# Designing a nanobody against Avd

The target is the bacterial diversity-generating retroelement protein Avd.

Target sequence: MVELSRMEVRADDVIQYGYIAVKQFPKSEKFVLATRITDTMWELAALISSAIDAQYNSDKIKLMKEADRELRKLRIMVRNSMKLGFLPFKKYEHWSKLNDELGRMIGAWMRQISNRKG

Starting nanobody, numbered sequentially along the chain: QVQLQESGGGTVQPGGSLKLSCSAAPEVIRRAPALGWFRQAPGQEREFVAGIITRIDLIYYADSVKGRFTISRDNAMNAVYLQMNSVKAEDTAVYYCAAIQITRSSRQTIAIIYWGQGTQVTVSS

In silico complex, binder last:
């Protein structure tokens, strides 16, 4: 079972590590990609926070589906950062692990809410 | 219909200082995920000079200007600035303000760059 407080902590871990990673991007070509990544991470965090605060399970599931889509976009940008040489493989690997853990928590939480009775 | 407007360009001696300003409709500057300055010298490609990722105030500089130029913004004035100090002949260029907007869909997050008209900076004796 996924605890909601742990999901918020994992989202913060993704964001905090993302700030470290983005600071290391090569300067002249990284500005646009860093902007896209930062924007996506903030949207992801806002969606998770809104889903936790939502009153009805249908709203929680809708917001978590949106969060999952933003996380998918983030995974693509993180991989492209590594492919373009902006991000060392070791940092890419750690960031990917955080993203994957968050993704599993989002999925598990949605299943929890959807599974009303066995 | 949103326009970025640069000002402050002109002629300056080597070693001197100049401050560029960029203003726009409030929605562009206030809402932009990133703001920046680029430049283009004759016969060269447009190159990045300095930028701010506004949500976290993360500032980037090109190596060629680091320590000499400072980017800043003023949300109340809806303006972004480039303070140019210790200017060199190599800094001669048309300077462009840029605002990055994000278009978000379920499948993609795409950046669109809005450009100003440019302001000429000439460093000469």
């Amino acid at each position: 079972m996924v605890e909601l407080s742990r999901m918020e902590v994992r989202a913060d871990d993704v964001i905090q590590y993302g700030y470290i990673a983005v600071k290391q991007f090569p300067k002249s070509e990284k500005f646009v990609l860093a902007t896209r990544i930062t924007d996506t991470m903030w949207e992801l965090a806002a969606l998770i926070s809104s889903a936790i605060d939502a009153q009805y399970n249908s709203d929680k599931i809708k917001l978590m589906k949106e969060a999952d889509r933003e996380l998918r976009k983030l995974r693509i940008m993180v991989r492209n950062s590594m492919k373009l040489g902006f991000l060392p493989f070791k940092k890419y690997e750690h960031w990917s692990k955080l993203n994957d853990e968050l993704g599993r928590m989002i999925g598990a939480w949605m299943r929890q809410i959807s599974n009303r009775k066995g | 219909q949103v326009q970025l407007q640069e000002s402050g360009g002109g002629t300056v001696q080597p070693g001197g200082s100049l401050k560029l300003s960029c203003s726009a409709a409030p929605e562009v500057i206030r809402r932009a995920p990133a703001l920046g300055w680029f430049r283009q010298a004759p016969g060269q490609e447009r190159e990045f000079v300095a930028g701010i990722i506004t949500r976290i105030d993360l500032i980037y500089y090109a190596d060629s200007v680091k320590g000499r130029f400072t980017i800043s913004r003023d949300n109340a004035m809806n303006a972004v600035y480039l303070q140019m100090n210790s200017v060199k002949a190599e800094d001669t260029a048309v300077y462009y303000c840029a605002a990055i907007q994000i278009t978000r869909s379920s499948r993609q997050t795409i950046a669109i760059i809005y450009w100003g008209q440019g302001t000429q900076v000439t460093v000469s004796s």

All structures and effects on binding described here are computed predictions, with no experimental measurement behind them.

Trial 1. I52→Y/T109→W is predicted to be damaging relative to the starting design, which remains the running best. In the original CDR3 loop, T109 makes a backbone hydrogen bond to target R36 and also bonds to target K73, while I52 in CDR2 only grazes target F31. The variant cannot be placed reliably on Avd. Its larger rings may be hard to accommodate, but either edit could be responsible.

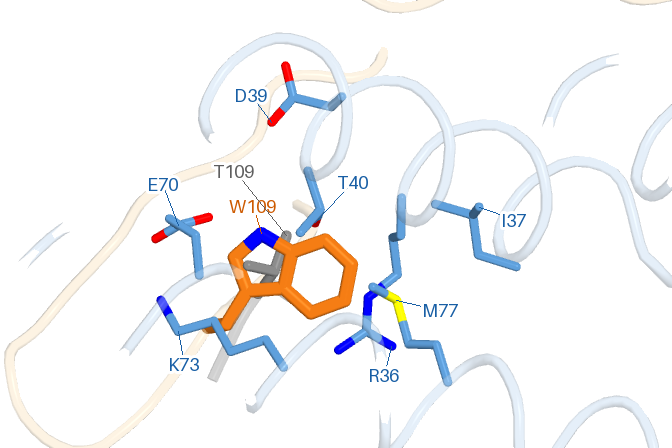
T109→W near target R36, T40, E70 and K73, with the old side chain in gray, the new one in orange and target residues in blue. Here and below, any dashes link polar atoms that lie close in one sampled model; only those that persist from model to model count as bonds in the text.

Trial 2. P33→R/Q108→E is predicted to be advantageous and becomes the running best. In CDR1, the proline merely brushed target T35, whereas arginine lies against target D39 and forms a salt bridge with it. In CDR3, position 108 goes from a faint contact with target K73 to a backbone hydrogen bond. Binder I53 loses its packing on target F31, but the new polar contacts plausibly outweigh that.

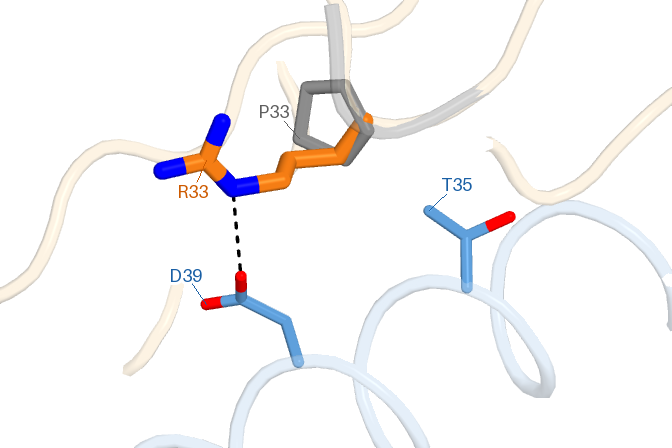
P33→R beside target T35 and D39.

Trial 3. For I53→T/S105→N, the predicted effect is damaging, so neither edit is kept. Binder I53 rested against target A34, T35 and T38, and S105 in CDR3 made a backbone hydrogen bond to target K73. Threonine offers less nonpolar surface than isoleucine, but without a dependable model of the new complex, the cause stays open.

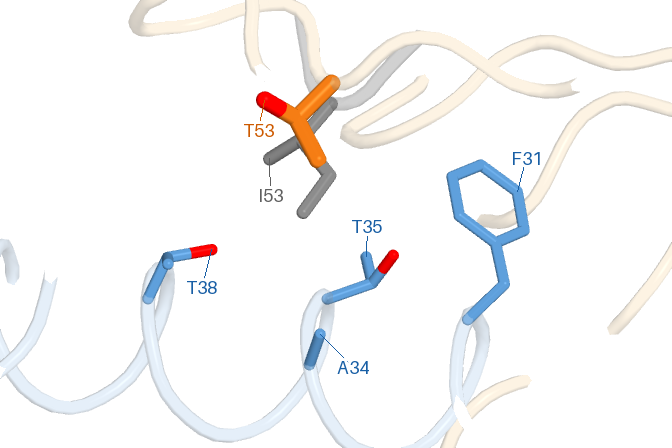
I53→T among target F31, A34, T35 and T38.

Trial 4. The CDR3 pair S106→Y/T109→L is predicted to be damaging and is set aside. Tyrosine packs against target R69, which the serine hardly reached. Leucine keeps the backbone bond to target R36 and leans on that residue, but it has no hydroxyl, and the hydrogen bond to target K73 disappears. Binder E108 loses its bond to the same lysine. Extra packing seems a poor exchange for polar contacts on this charged patch.

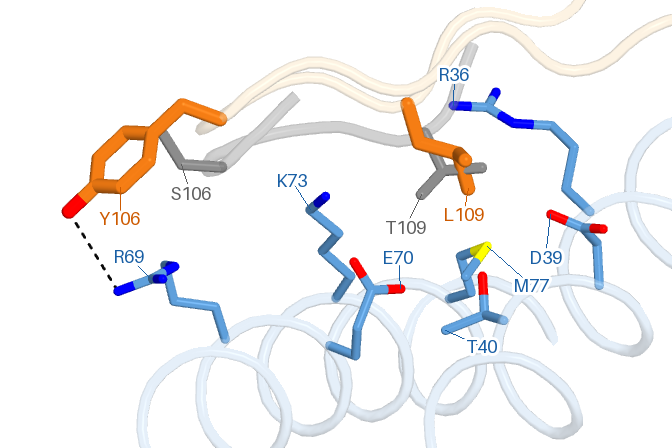
T109→L and S106→Y with target R36, R69, E70 and K73.

Trial 5. L35→V/I52→V is predicted to be tolerated, with essentially no change, and the running best stands. These CDR1 and CDR2 residues skim target F31 both before and after shortening, which suggests that they contribute little directly. Binder framework residue F38 picks up a contact with target S28, to no evident benefit.

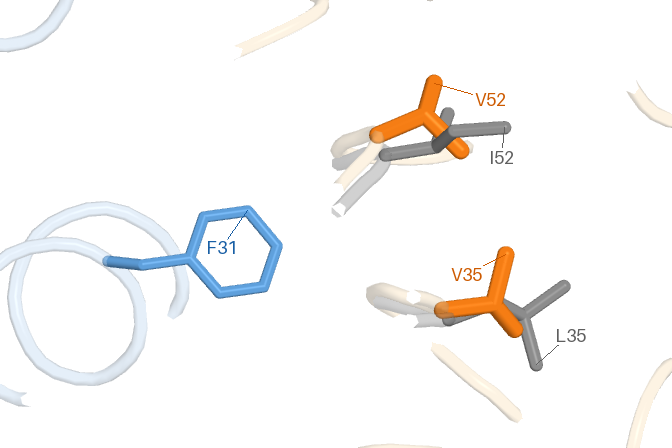
L35→V and I52→V near target F31.

Trial 6. With I53→Q/T109→N, the predicted effect is advantageous, and both edits carry forward. Glutamine replaces the isoleucine's packing with hydrogen bonds to target T35 and T38. Asparagine preserves the bonds to target R36 and K73 and adds others to T40 and E70. Its amide can both donate and accept hydrogen bonds, which probably suits such mixed surroundings. Binder E108 also trades its bond to target K73 for a salt bridge with target R36, and binder R104 no longer sits close to the like charge of K73. The gain cannot be assigned to either edit alone.

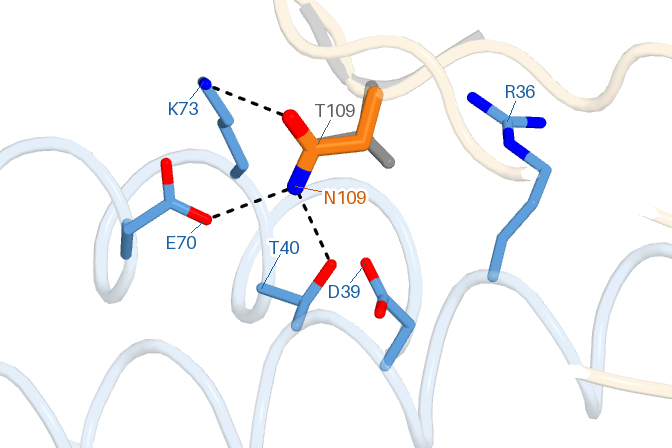
T109→N amid target R36, D39, T40, E70 and K73.

Trial 7. Y60→F/I102→P/S106→A/N109→L is predicted to be strongly damaging and is dropped. In the running best, Y60 in CDR2 lies against target K23 and F31, I102 in CDR3 lies against target R36 and D39, and binder S106 is peripheral. No trustworthy bound arrangement emerges for the variant. Leucine cannot reproduce the side-chain hydrogen bonds of binder N109, and proline may distort CDR3, so several explanations are possible.

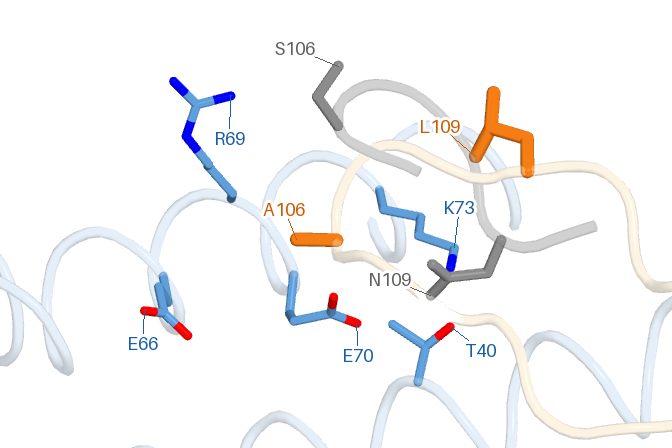
N109→L and S106→A with target T40, R69, E70 and K73.

Trial 8. In CDR2, G51→R/R55→M is predicted to be severely damaging, leaving the running best in place. Binder R55 formed a salt bridge with target D39 and rested on target W42, and methionine lacks the charge for that bridge. The other edit puts a long side chain where glycine had only a glancing contact with target F31. Lost attraction and crowding are both plausible, although the variant's position on Avd is too uncertain to tell.

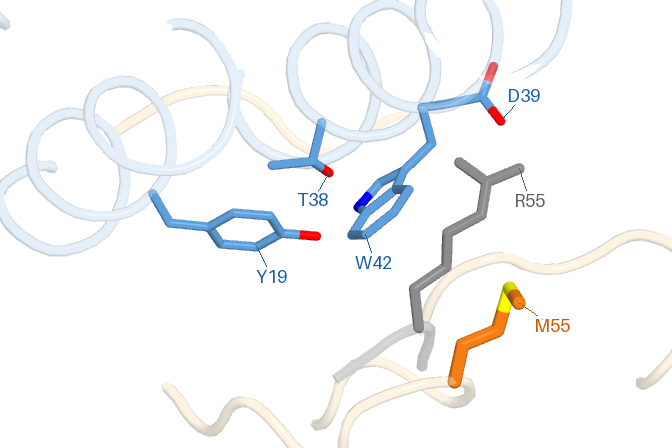
R55→M, overlaid on the earlier design's pose, with target Y19, T38, D39 and W42.

Trial 9. L58→D/I100→V is predicted to be strongly advantageous and gives a new running best. In CDR2, position 58 gives up packing on target Y19 for a salt bridge with target K30. In CDR3, the smaller valine still sits against target F31 and T35 but lets go of V32. Binder F48 and Y60 now reach target K27, while binder Q53 swaps its bond to target T38 for one to the backbone of K30. Together, the edits may let the nanobody settle more comfortably along this helix.

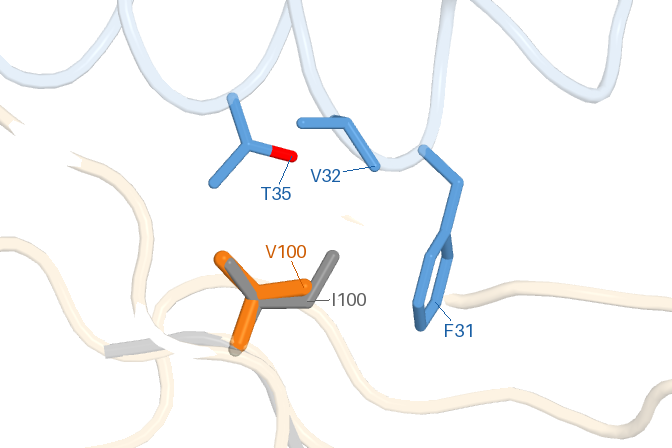
I100→V against target F31, V32 and T35.

Trial 10. The prediction for R55→N/I110→W is heavily damaging, and the pair is discarded. The short, neutral asparagine loses the salt bridge to target D39 and scarcely reaches target W42. Position 110 in CDR3 stays at the fringe of target R36 with either side chain. The contacts make loss of the arginine the likelier cause, though that edit is not tested alone.

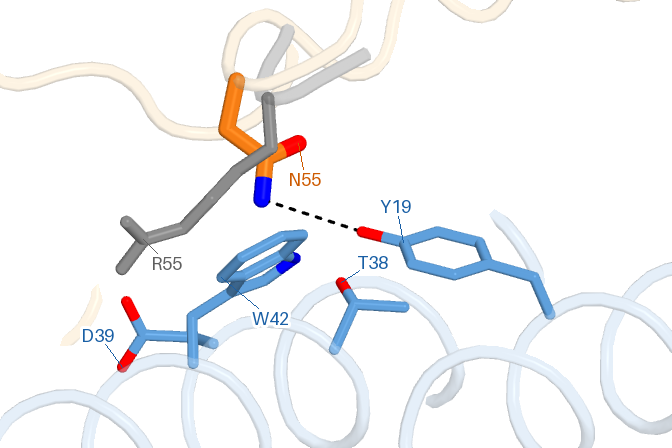
R55→N near target Y19, T38, D39 and W42.

Trial 11. I102→E/I113→V, both in CDR3, is predicted to be very damaging and goes no further. Binder I102 packed across target T35, R36 and D39, whereas glutamate brings a negative charge up against that aspartate. Valine at 113 largely withdraws from target V32. Binder R104, S105 and N109 also lose their links to target D39, K73 and T40, respectively. Charge repulsion and thinner packing may be unsettling the whole loop.

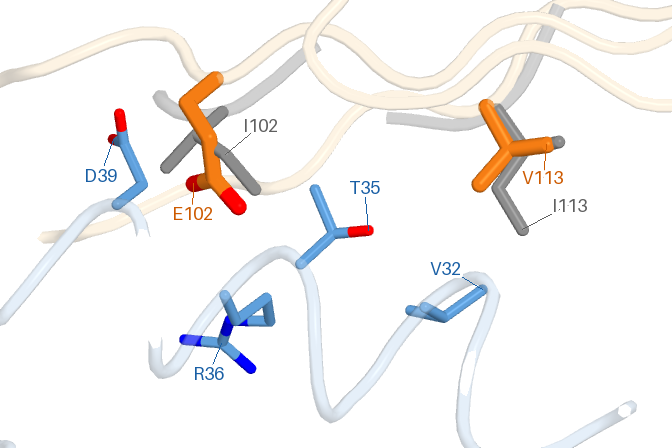
I102→E and I113→V with target V32, T35, R36 and D39.

Trial 12. Taken together, L35→F/Q53→I/R55→K/N109→Q is predicted to be strongly damaging, so the running best is unchanged. Binder position 35 remains marginal, and isoleucine at 53 gives up hydrogen bonds for packing on target A34. Lysine still lies on target W42 but misses the salt bridge to D39. Glutamine at 109 bonds to target R36 and T40 while losing E70 and K73. The last two edits preserve charge or functional group, which suggests that length and shape matter too.

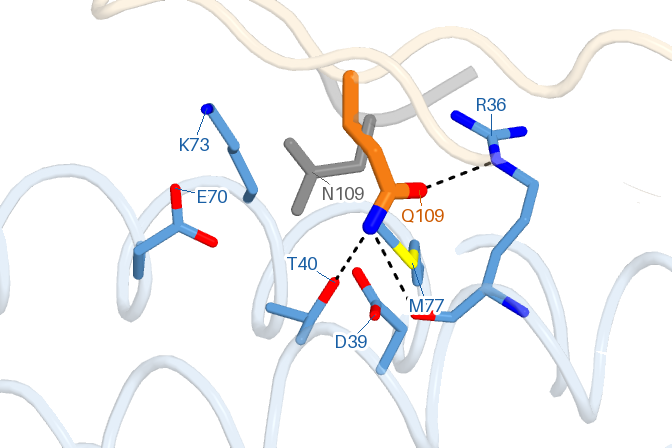
N109→Q among target R36, T40, E70 and K73.

Trial 13. The CDR1 edits A34→L/L35→Y are predicted to be severely damaging and are not retained. The binder's alanine fitted against target F31 and T35, but leucine contacts only F31, and the tyrosine finds no consistent partner. Elsewhere, the binder gains contacts with target T38, W42 and E43 and loses some with K27 and K30, including the salt bridge from binder D58. The added bulk may tilt the nanobody away from that end of the site.

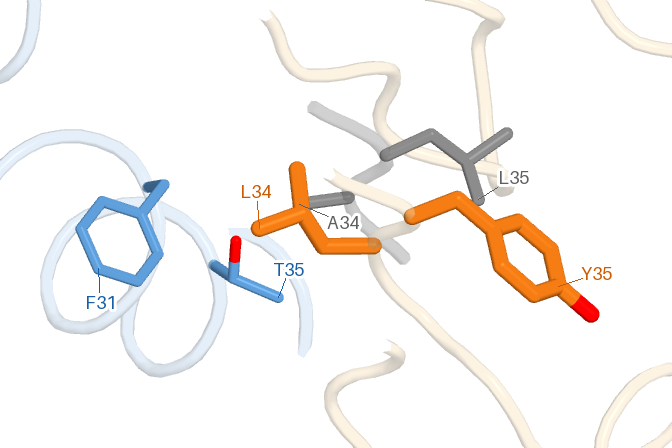
A34→L and L35→Y beside target F31 and T35.

Trial 14. R33→S/L35→D/S105→R/I110→L is predicted to be highly damaging, and the running best stays. Serine at 33 loses the packing and salt bridge with target D39. Binder position 105 keeps its backbone bond to target K73, and position 110 loses only a faint contact with target R36. The missing bridge is the clearest suspect, though an aspartate at 35, on the edge of the target's nonpolar F31, could also be costly.

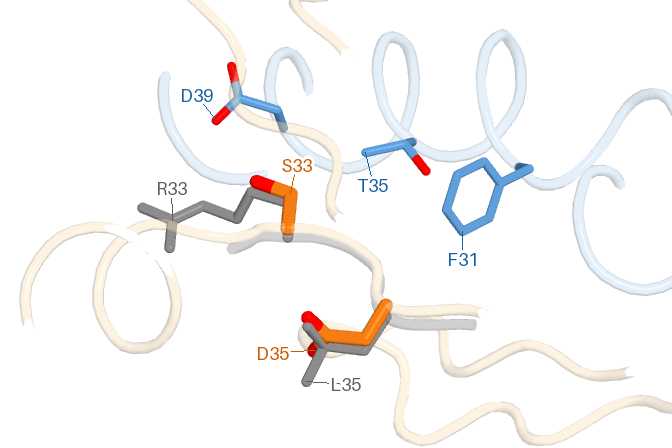
R33→S and L35→D with target F31, T35 and D39.

Trial 15. For Q53→K/I102→H, the predicted result is very damaging, and both edits are left behind. Binder Q53 hydrogen-bonded to target T35 and the backbone of K30, while binder I102 rested on target T35, R36 and D39. Lysine might be repelled by target K30, and histidine might fit poorly, but the modelled complex is too uncertain to support either idea.

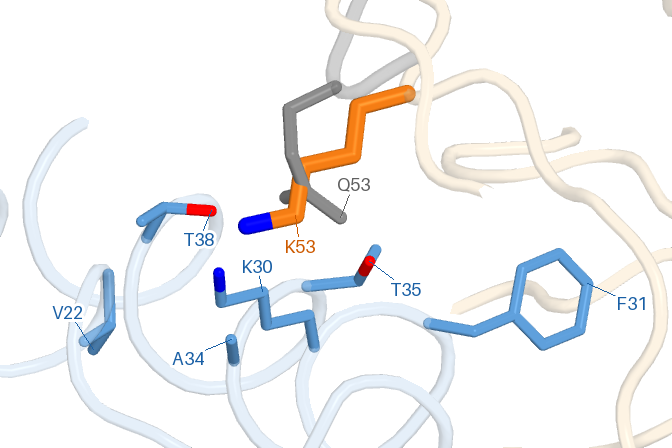
Q53→K near target K30, F31, A34, T35 and T38.

Trial 16. A34→Y/R104→H/S105→W/N109→L is predicted to be strongly damaging and is not carried forward. In CDR3, R104 formed salt bridges with target D39, E43 and E70, a role that a shorter, mostly neutral histidine is unlikely to fill. The edits also remove the hydrogen-bonding amide at binder position 109 and put large rings where small residues met target F31, T35 and K73. No convincing binding geometry is found, and the individual effects cannot be separated.

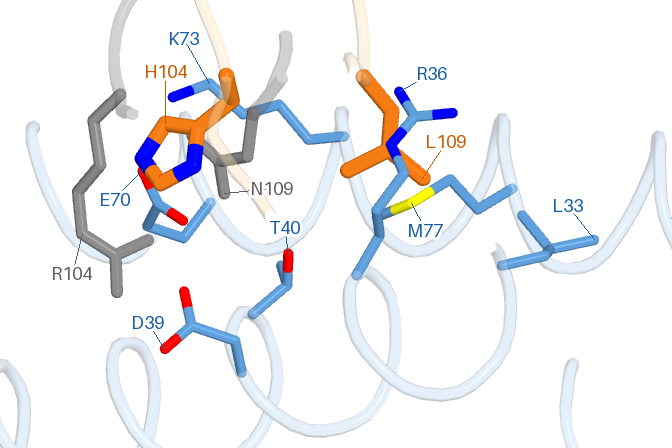
N109→L and R104→H, overlaid on the earlier design's pose, with target R36, D39, T40, E70 and K73.

Trial 17. Q53→D/I59→T/R107→T/I110→R is predicted to be advantageous and becomes the running best. Binder position 53 leaves target K30 and T35 to pack against target Y19 and hydrogen-bond with it. Position 59 in CDR2 still has no stable contact, while 107 and 110 in CDR3 just brush target K73 and R36, as before. Binder D58 and D63 lose their salt bridges to target K30 and K27, and binder Y60 loses a bond to the backbone of target F31. Given those losses, the contacts alone do not explain the gain.

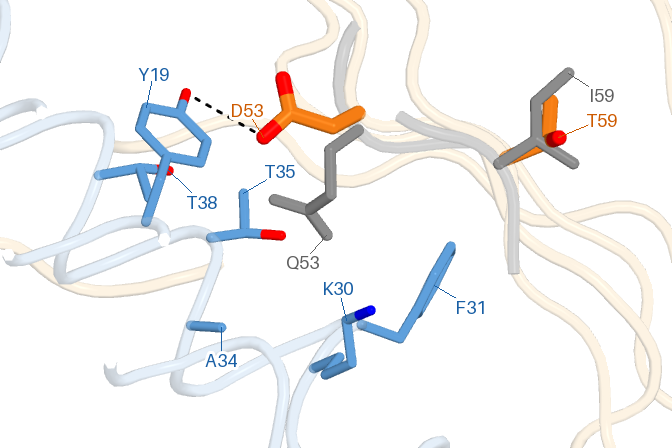
Q53→D and I59→T with target Y19, K30, F31 and T35.

The overall best design combines the edits kept in trials 2, 6, 9 and 17. Its net change from the start, P33→R/I53→D/L58→D/I59→T/I100→V/R107→T/Q108→E/T109→N/I110→R, is predicted to be strongly advantageous, and its interface is modelled with confidence.

Final sequence: QVQLQESGGGTVQPGGSLKLSCSAAPEVIRRARALGWFRQAPGQEREFVAGIDTRIDDTYYADSVKGRFTISRDNAMNAVYLQMNSVKAEDTAVYYCAAVQITRSSTENRAIIYWGQGTQVTVSS

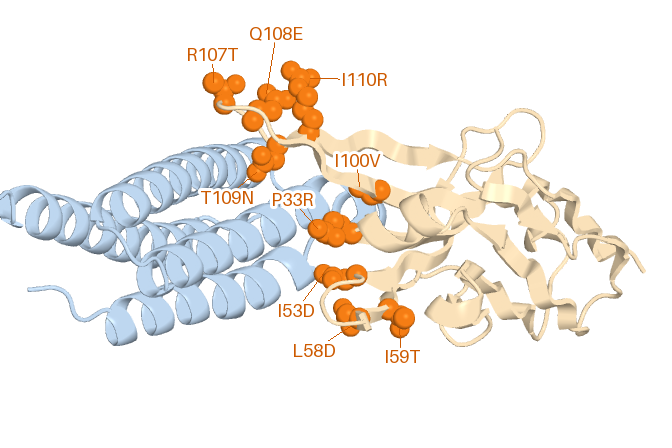
The whole final complex, with Avd in pale blue, the nanobody in pale orange and side chains that differ from the start as orange spheres.

What does Avd want from a binder? At the acidic patch formed by target D39, E43 and E70, the predictions favor arginines at binder positions 33, 55 and 104, with R55 also resting on target W42. Next to these, they favor asparagine at binder position 109, linking target R36, T40, E70 and K73, and a nonpolar isoleucine at 102, lying across target R36 and D39.

Around target F31 and T35, the predictions favor compact nonpolar side chains at binder positions 34 and 100, with the framework rings F38 and F48 also meeting F31. In CDR2, the favored designs carry glutamine or aspartate at 53 and aspartate at 58. Polarity alone seems insufficient at 53, since the variants with threonine or lysine there fare worse.

The predictions argue against replacing the arginines at binder positions 33, 55 and 104, placing an acid at 102, enlarging 34, or making 109 hydrophobic or longer than asparagine. Because every trial combines edits, each of these preferences is an inference from the modelled contacts and the outcomes taken together.